User: The target is a P-II family nitrogen regulator from an Omnitrophica bacterium.

Target sequence: MLHATWRLVLETDLIALILRPEFLEGTIRLLDELDLPPYSISNVEGVGRQRGHTEIYRGGEYDIHTVPKIKVEVLVEDPIRRDEAVQKIANFVRTGRVGDGKIFIFHGQTMARCEGATT

Starting nanobody sequence: EVQLVESGGGVVQPGGSLRLSCAASGFTVSRSRMYWYRQAAGIERELIASITIDGETAYVDSVKGRFTISRDNSENTMYLQMNSLRAEDTGLYYCAKFNSDSLYYIDAGTAYIYWGQGTLVTVSS

Computed backbone of the complex, before any changes:
């Protein structure tokens, strides 16, 4: 069916970084060095494998253990720059300890509205 | 455990070709993100080519169209075919792999790169 109101413009990847807060400045420096703006930064609370609670929700008392983290999201169109960024950030944040964070790679496509789109 | 052994380097004239091999053990090449780096004298190692678990390849502009990364799963070996070689391609070539084979994420705290020992490529007249 062709009512193509949208079409693929570029393939792009989203790198999502969930890192310890102390790594924010260095990570930004690496991204800037790699000419990878734009990116976004948000403060988040992580719940990892230890989760931090052993119980069920009861009467409003709820023991969830979360850890402050920084989330950085970067769009990268060039796969080689994506791989370079991932490698450099992983090396920078590596401590050998559990809980340092995760780097996710999502494959996506940029879409553009086709001429004559109706909906 | 994990080992990477590069071979195939040598001396070649400008315009010539070489094929580098990266023989792997301790992991499966077809299930790993793998990379080629090169290092010219006095310069930091640079990433020049990559291949994903899905077989997608990527190259820096300076080698695009001249170099081709591939793999042979039956030999558990990755290759770099280098054509139209130039003097600036001279350097020590390394294959590399992350210690994680996950398709979806890398554990930042335990990630590191396994390196081979390198194979020397010299392009000179």

Reply: All structures and changes in binding described here are predictions, not measurements.

User: Numbering each chain sequentially, what does A58→W do in the binder's CDR2?

Reply: A58 rests against target P79 and I80, in a helix. Tryptophan is expected to reduce affinity sharply, so the starting design remains the template, the best design so far. The mutant cannot be placed reliably on the target, perhaps because the large ring does not fit where a methyl group sat.

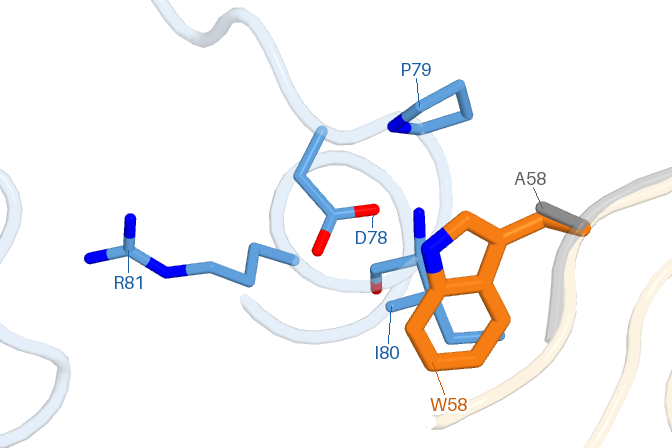
Binder A58→W is overlaid on the template's pose near target D78, P79, I80 and R81, with the old side chain gray, the new one orange and target residues blue. Here and below, any dashes link polar atoms that lie close in one sampled model; some don't hold up in repeat predictions, and the text doesn't count them.

User: What about Y112→K in CDR3?

Reply: Y112 only grazes target R94. Affinity is expected to stay about the same, and the template is kept. Lysine finds no lasting partner, while a few contacts come and go elsewhere. The tyrosine probably contributes little in this template.

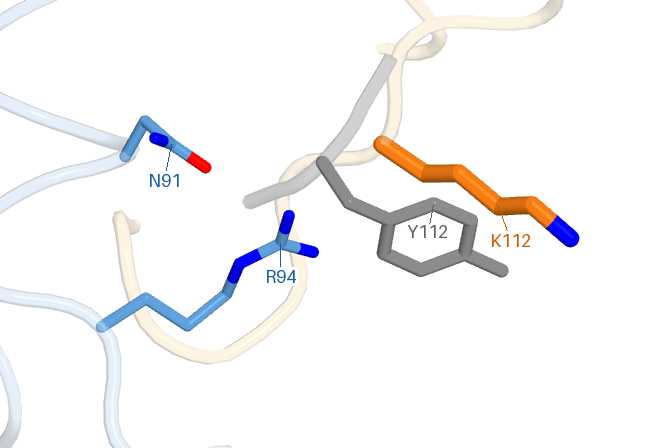
Binder Y112→K is shown with target N91 and R94.

User: And its neighbor, I113→L?

Reply: I113 lies against target Q87. Leucine is expected to leave affinity essentially unchanged and is not adopted. It touches Q87 too, although binder Y37 loses its hydrogen bond to that residue. The two hydrocarbon side chains seem to serve about equally well here.

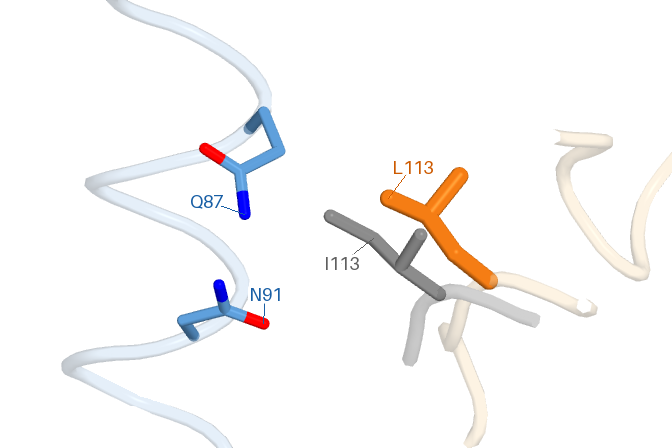
Binder I113→L is shown with target Q87 and N91.

User: How does Y59→M in CDR2 fare?

Reply: Y59 just brushes target I80. No real change in affinity is expected, so the template stands. Methionine makes equally faint contact, which suggests a position at the margin of the interface.

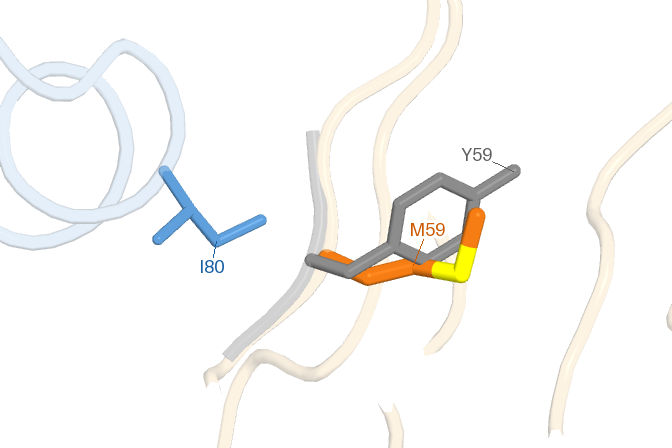
Binder Y59→M appears beside target I80.

User: What happens with Y35→P in CDR1?

Reply: Y35 leans on D83 and Q87 of the target helix. This substitution is expected to reduce affinity, and tyrosine stays. No dependable bound structure emerges. Proline removes the aromatic surface and a backbone NH, so it may both cost packing and disturb the local fold.

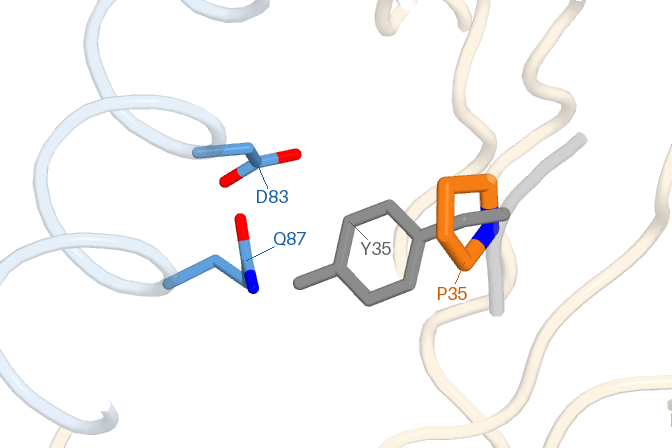
Binder Y35→P is shown with target D83 and Q87.

User: And F98→V in CDR3?

Reply: Binder F98 covers target V86, Q87 and A90. Valine is expected to reduce affinity and is set aside. The mutant's placement is uncertain, but a plausible explanation is that valine, though hydrophobic, is too short to cover the same patch of helix.

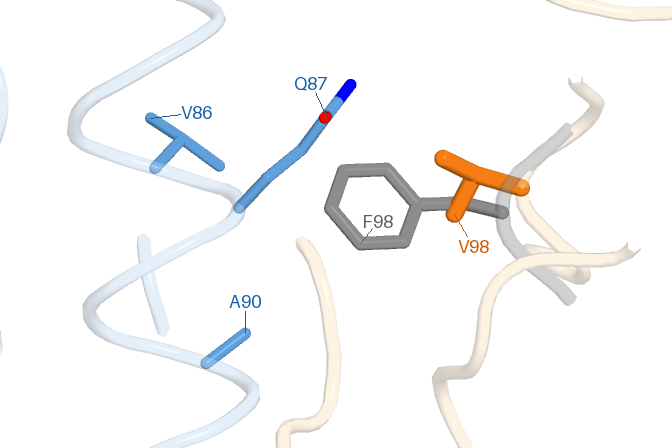
Binder F98→V is shown with target V86, Q87 and A90.

User: What does A108→I do in CDR3?

Reply: A108 touches target G101 and I103, and shares a backbone hydrogen bond with G101. Isoleucine is expected to enhance affinity, and this mutant becomes the template.

I108 keeps those contacts and also reaches target A90, V93, R94, D100 and K102. It probably fills a partly hydrophobic pocket that alanine left underfilled. That seems to outweigh losses elsewhere: binder F98 leaves target V86, and the hydrogen bonds from binder S50 to target D83 and binder G109 to target G96 disappear.

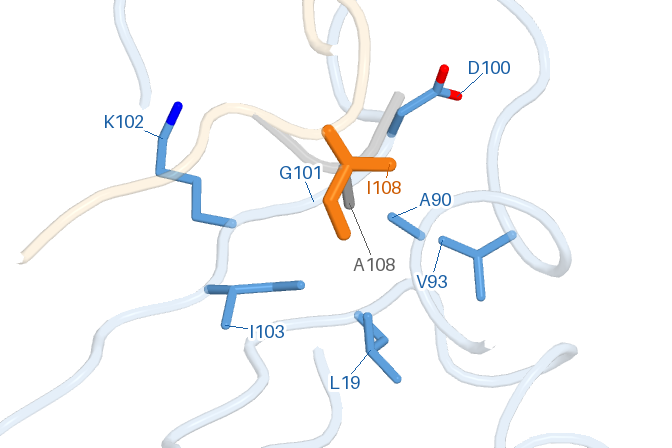
Binder A108→I is shown among target L19, A90, V93, D100, G101, K102 and I103.

User: On that template, what about I113→T?

Reply: Isoleucine at this CDR3 position meets target Q87 through packing alone. Threonine is expected to enhance affinity greatly, so the template now carries A108→I + I113→T.

T113 forms a hydrogen bond with Q87. Elsewhere, binder S50 settles against target D83 and regains its hydrogen bond, binder Y35 favors target Q87 over D83, and binder R33 is no longer close to the like-charged target R82. Since leucine made little difference here, the likely advantage is a small polar side chain that suits the glutamine's amide, although the accompanying shifts may contribute.

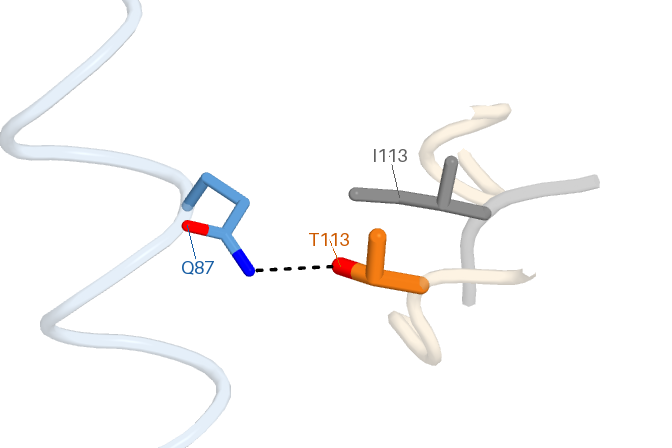
Binder I113→T appears beside target Q87.

User: How about Y104→R in CDR3?

Reply: Binder Y104 pairs with target I105, in a strand, through a backbone hydrogen bond. Affinity is expected to hold roughly steady, and the template does not change. Arginine makes the same bond, which probably explains why the side chain's identity matters little.

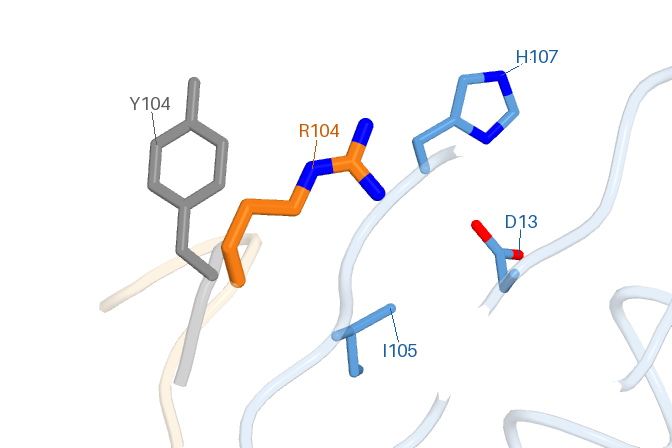
Binder Y104→R is shown with target D13, I105 and H107.

User: What is predicted for I108→Y?

Reply: I108 sits among target A90, V93, R94 and D100 through I103. Tyrosine is expected to reduce affinity severely, so isoleucine is retained.

Y108 keeps all these neighbors except R94 and even adds a hydrogen bond to the backbone of target K102. However, binder Y35, F98 and I106 lose their packing against target Q87, A90 and I103, respectively. The ring may be too bulky to fit without displacing other parts of the binder.

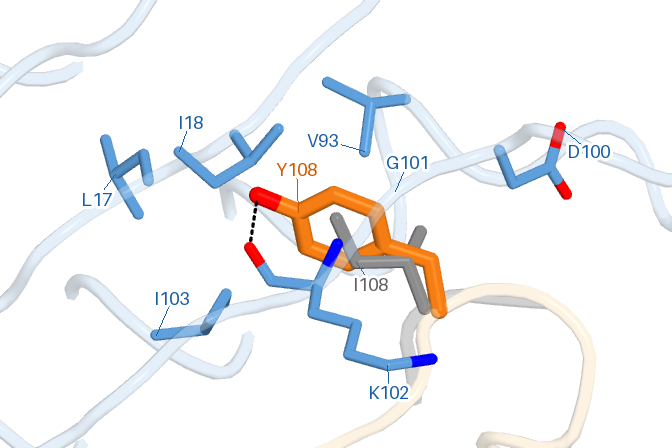
Binder I108→Y is shown among target L17, I18, V93, D100, G101, K102 and I103.

User: And A111→E, also in CDR3?

Reply: The backbone of A111 forms a hydrogen bond with target R94. A large reduction in affinity is expected, and the substitution is dropped.

That bond survives, but glutamate gains no salt bridge to R94. Farther away, target D83 trades binder S50 for bonds with binder R33 and Y35, R33 approaches the positive target R82, and Y35 comes off target Q87. These mixed changes do not clearly explain so large an effect.

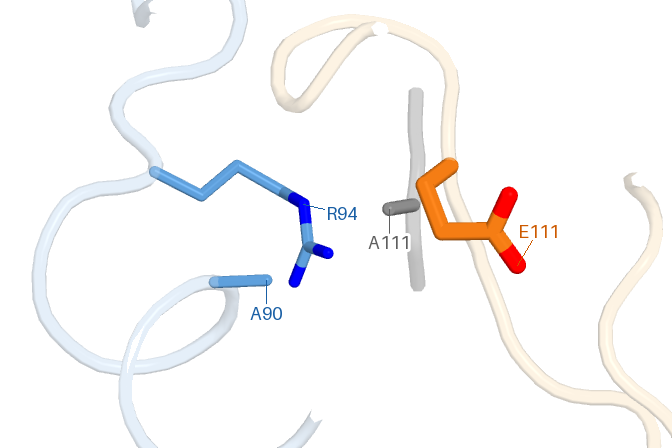
Binder A111→E is shown with target A90 and R94.

User: What does G109→E do in the same loop?

Reply: G109 makes only glancing contact with target R94, G96, D100 and G101. Here glutamate is expected to enhance affinity, and it joins the template.

E109 lies along target loop residues G96, R97 and V98, and its backbone forms a hydrogen bond with R94. Binder A111 gives up its own bond to R94, and binder I108 loses contact with target A90. The gain probably comes from covering a surface that glycine cannot reach. Nearby target arginines may also favor the negative charge, though E109 shows no salt bridge.

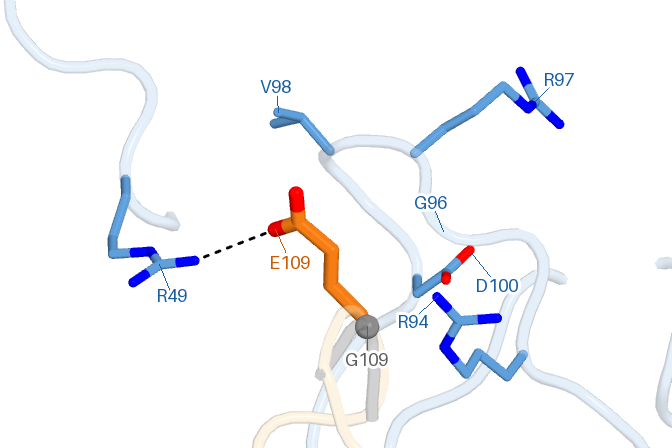
Binder G109→E is shown with target R49, R94, G96, R97, V98 and D100.

User: How does S50→H in CDR2 compare?

Reply: S50 sits against target D83 and forms a hydrogen bond with it. Histidine is expected to reduce affinity markedly, so serine stays.

H50 still bonds to D83 and also touches target P79 and I80. Binder Y35 and A111 regain contacts, but binder F98 loses target A90, and binder R33 comes near the like charge of target R82. The larger ring may shift the binder along the helix, at a cost that the added contacts do not repay.

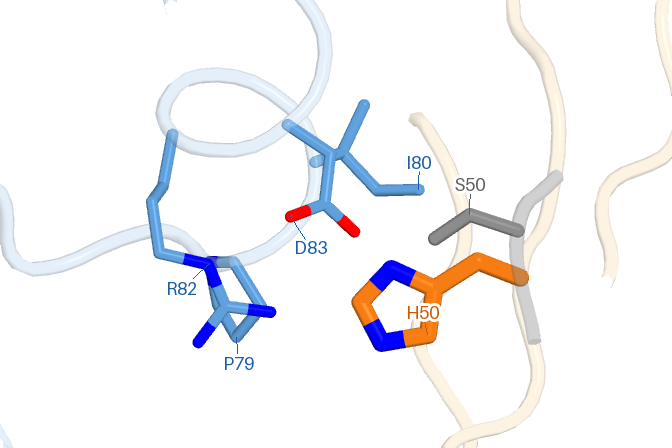
Binder S50→H is shown with target P79, I80, R82 and D83.

User: What about I108→L?

Reply: In the current template, I108 contacts target V93, R94 and D100 through I103. The switch to leucine is expected to reduce affinity and is not carried forward.

Leucine keeps the backbone bond to target G101 and exchanges contact with R94 for A90. Next door, binder E109 leaves target G96, touches D100 and bonds to the backbone of G99. Because leucine and isoleucine are the same size, the pocket seems sensitive to where the side chain branches.

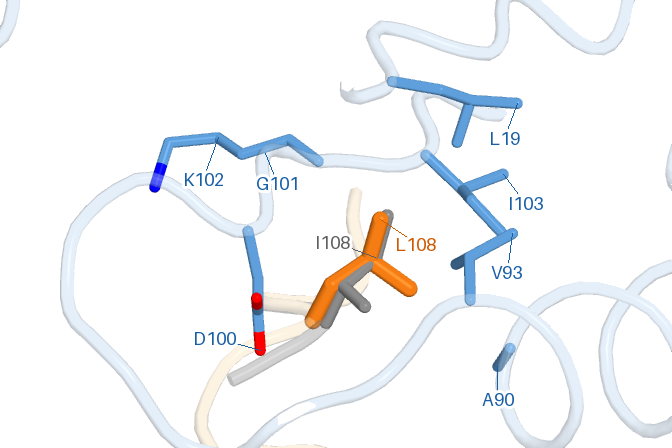
Binder I108→L is shown among target L19, A90, V93, D100, G101, K102 and I103.

User: And I108→R?

Reply: This replaces the same isoleucine, lodged by target V93 and I103. Arginine is expected to reduce affinity drastically, leaving the template as it is. No trustworthy arrangement of the complex is obtained. A long, positive side chain is probably ill suited to a confined, partly hydrophobic site bordered by target R94 and K102.

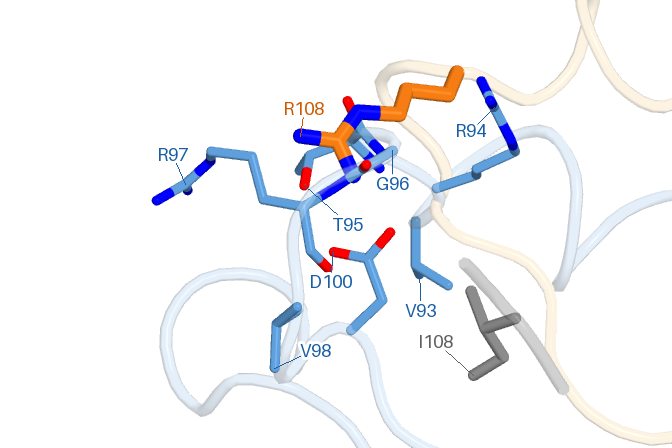
Binder I108→R is overlaid on the template's pose near target V93, R94, T95, G96, R97, V98 and D100.

User: Which design ranks highest overall?

Reply: The mutant with A108→I + G109→E + I113→T does. Together, these CDR3 substitutions are expected to enhance affinity greatly over the start, and the interface is modelled with confidence.

Its sequence is: EVQLVESGGGVVQPGGSLRLSCAASGFTVSRSRMYWYRQAAGIERELIASITIDGETAYVDSVKGRFTISRDNSENTMYLQMNSLRAEDTGLYYCAKFNSDSLYYIDIETAYTYWGQGTLVTVSS

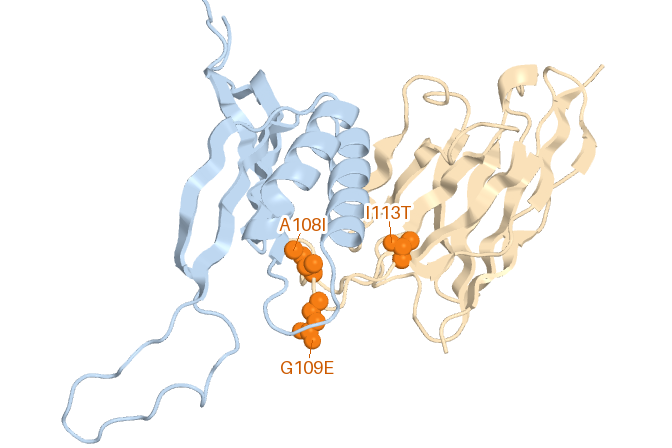
The whole complex is shown with the target pale blue, the binder pale orange and the side chains from A108→I + G109→E + I113→T as orange spheres.

User: What does this target want from a binder?

Reply: The predictions favor a CDR3 whose residues 104, 106 and 108 pair backbone to backbone with target I105, I103 and G101, while binder D107 forms salt bridges with target R49 and K102. At binder position 108 they prefer isoleucine, a medium-sized hydrophobic residue branched close to the backbone, over alanine, leucine, tyrosine or arginine. They also favor glutamate at 109, lying along the target loop, and a small polar threonine at 113, which in the final model bonds to target Q87 and N91.

Against the target helix, the predictions favor keeping binder Y35 and F98 aromatic and binder S50 and A58 small. Framework residues Y37, L47 and V60 also meet this helix, but no mutant tests them. The substitutions at binder 59, 104 and 112 make little predicted difference.

The changes to avoid, by these predictions, are bulky rings at binder 50, 58 or 108, arginine at 108, proline at 35, valine at 98 and glutamate at 111. A side chain that fits its site appears to matter more than one that simply adds contacts.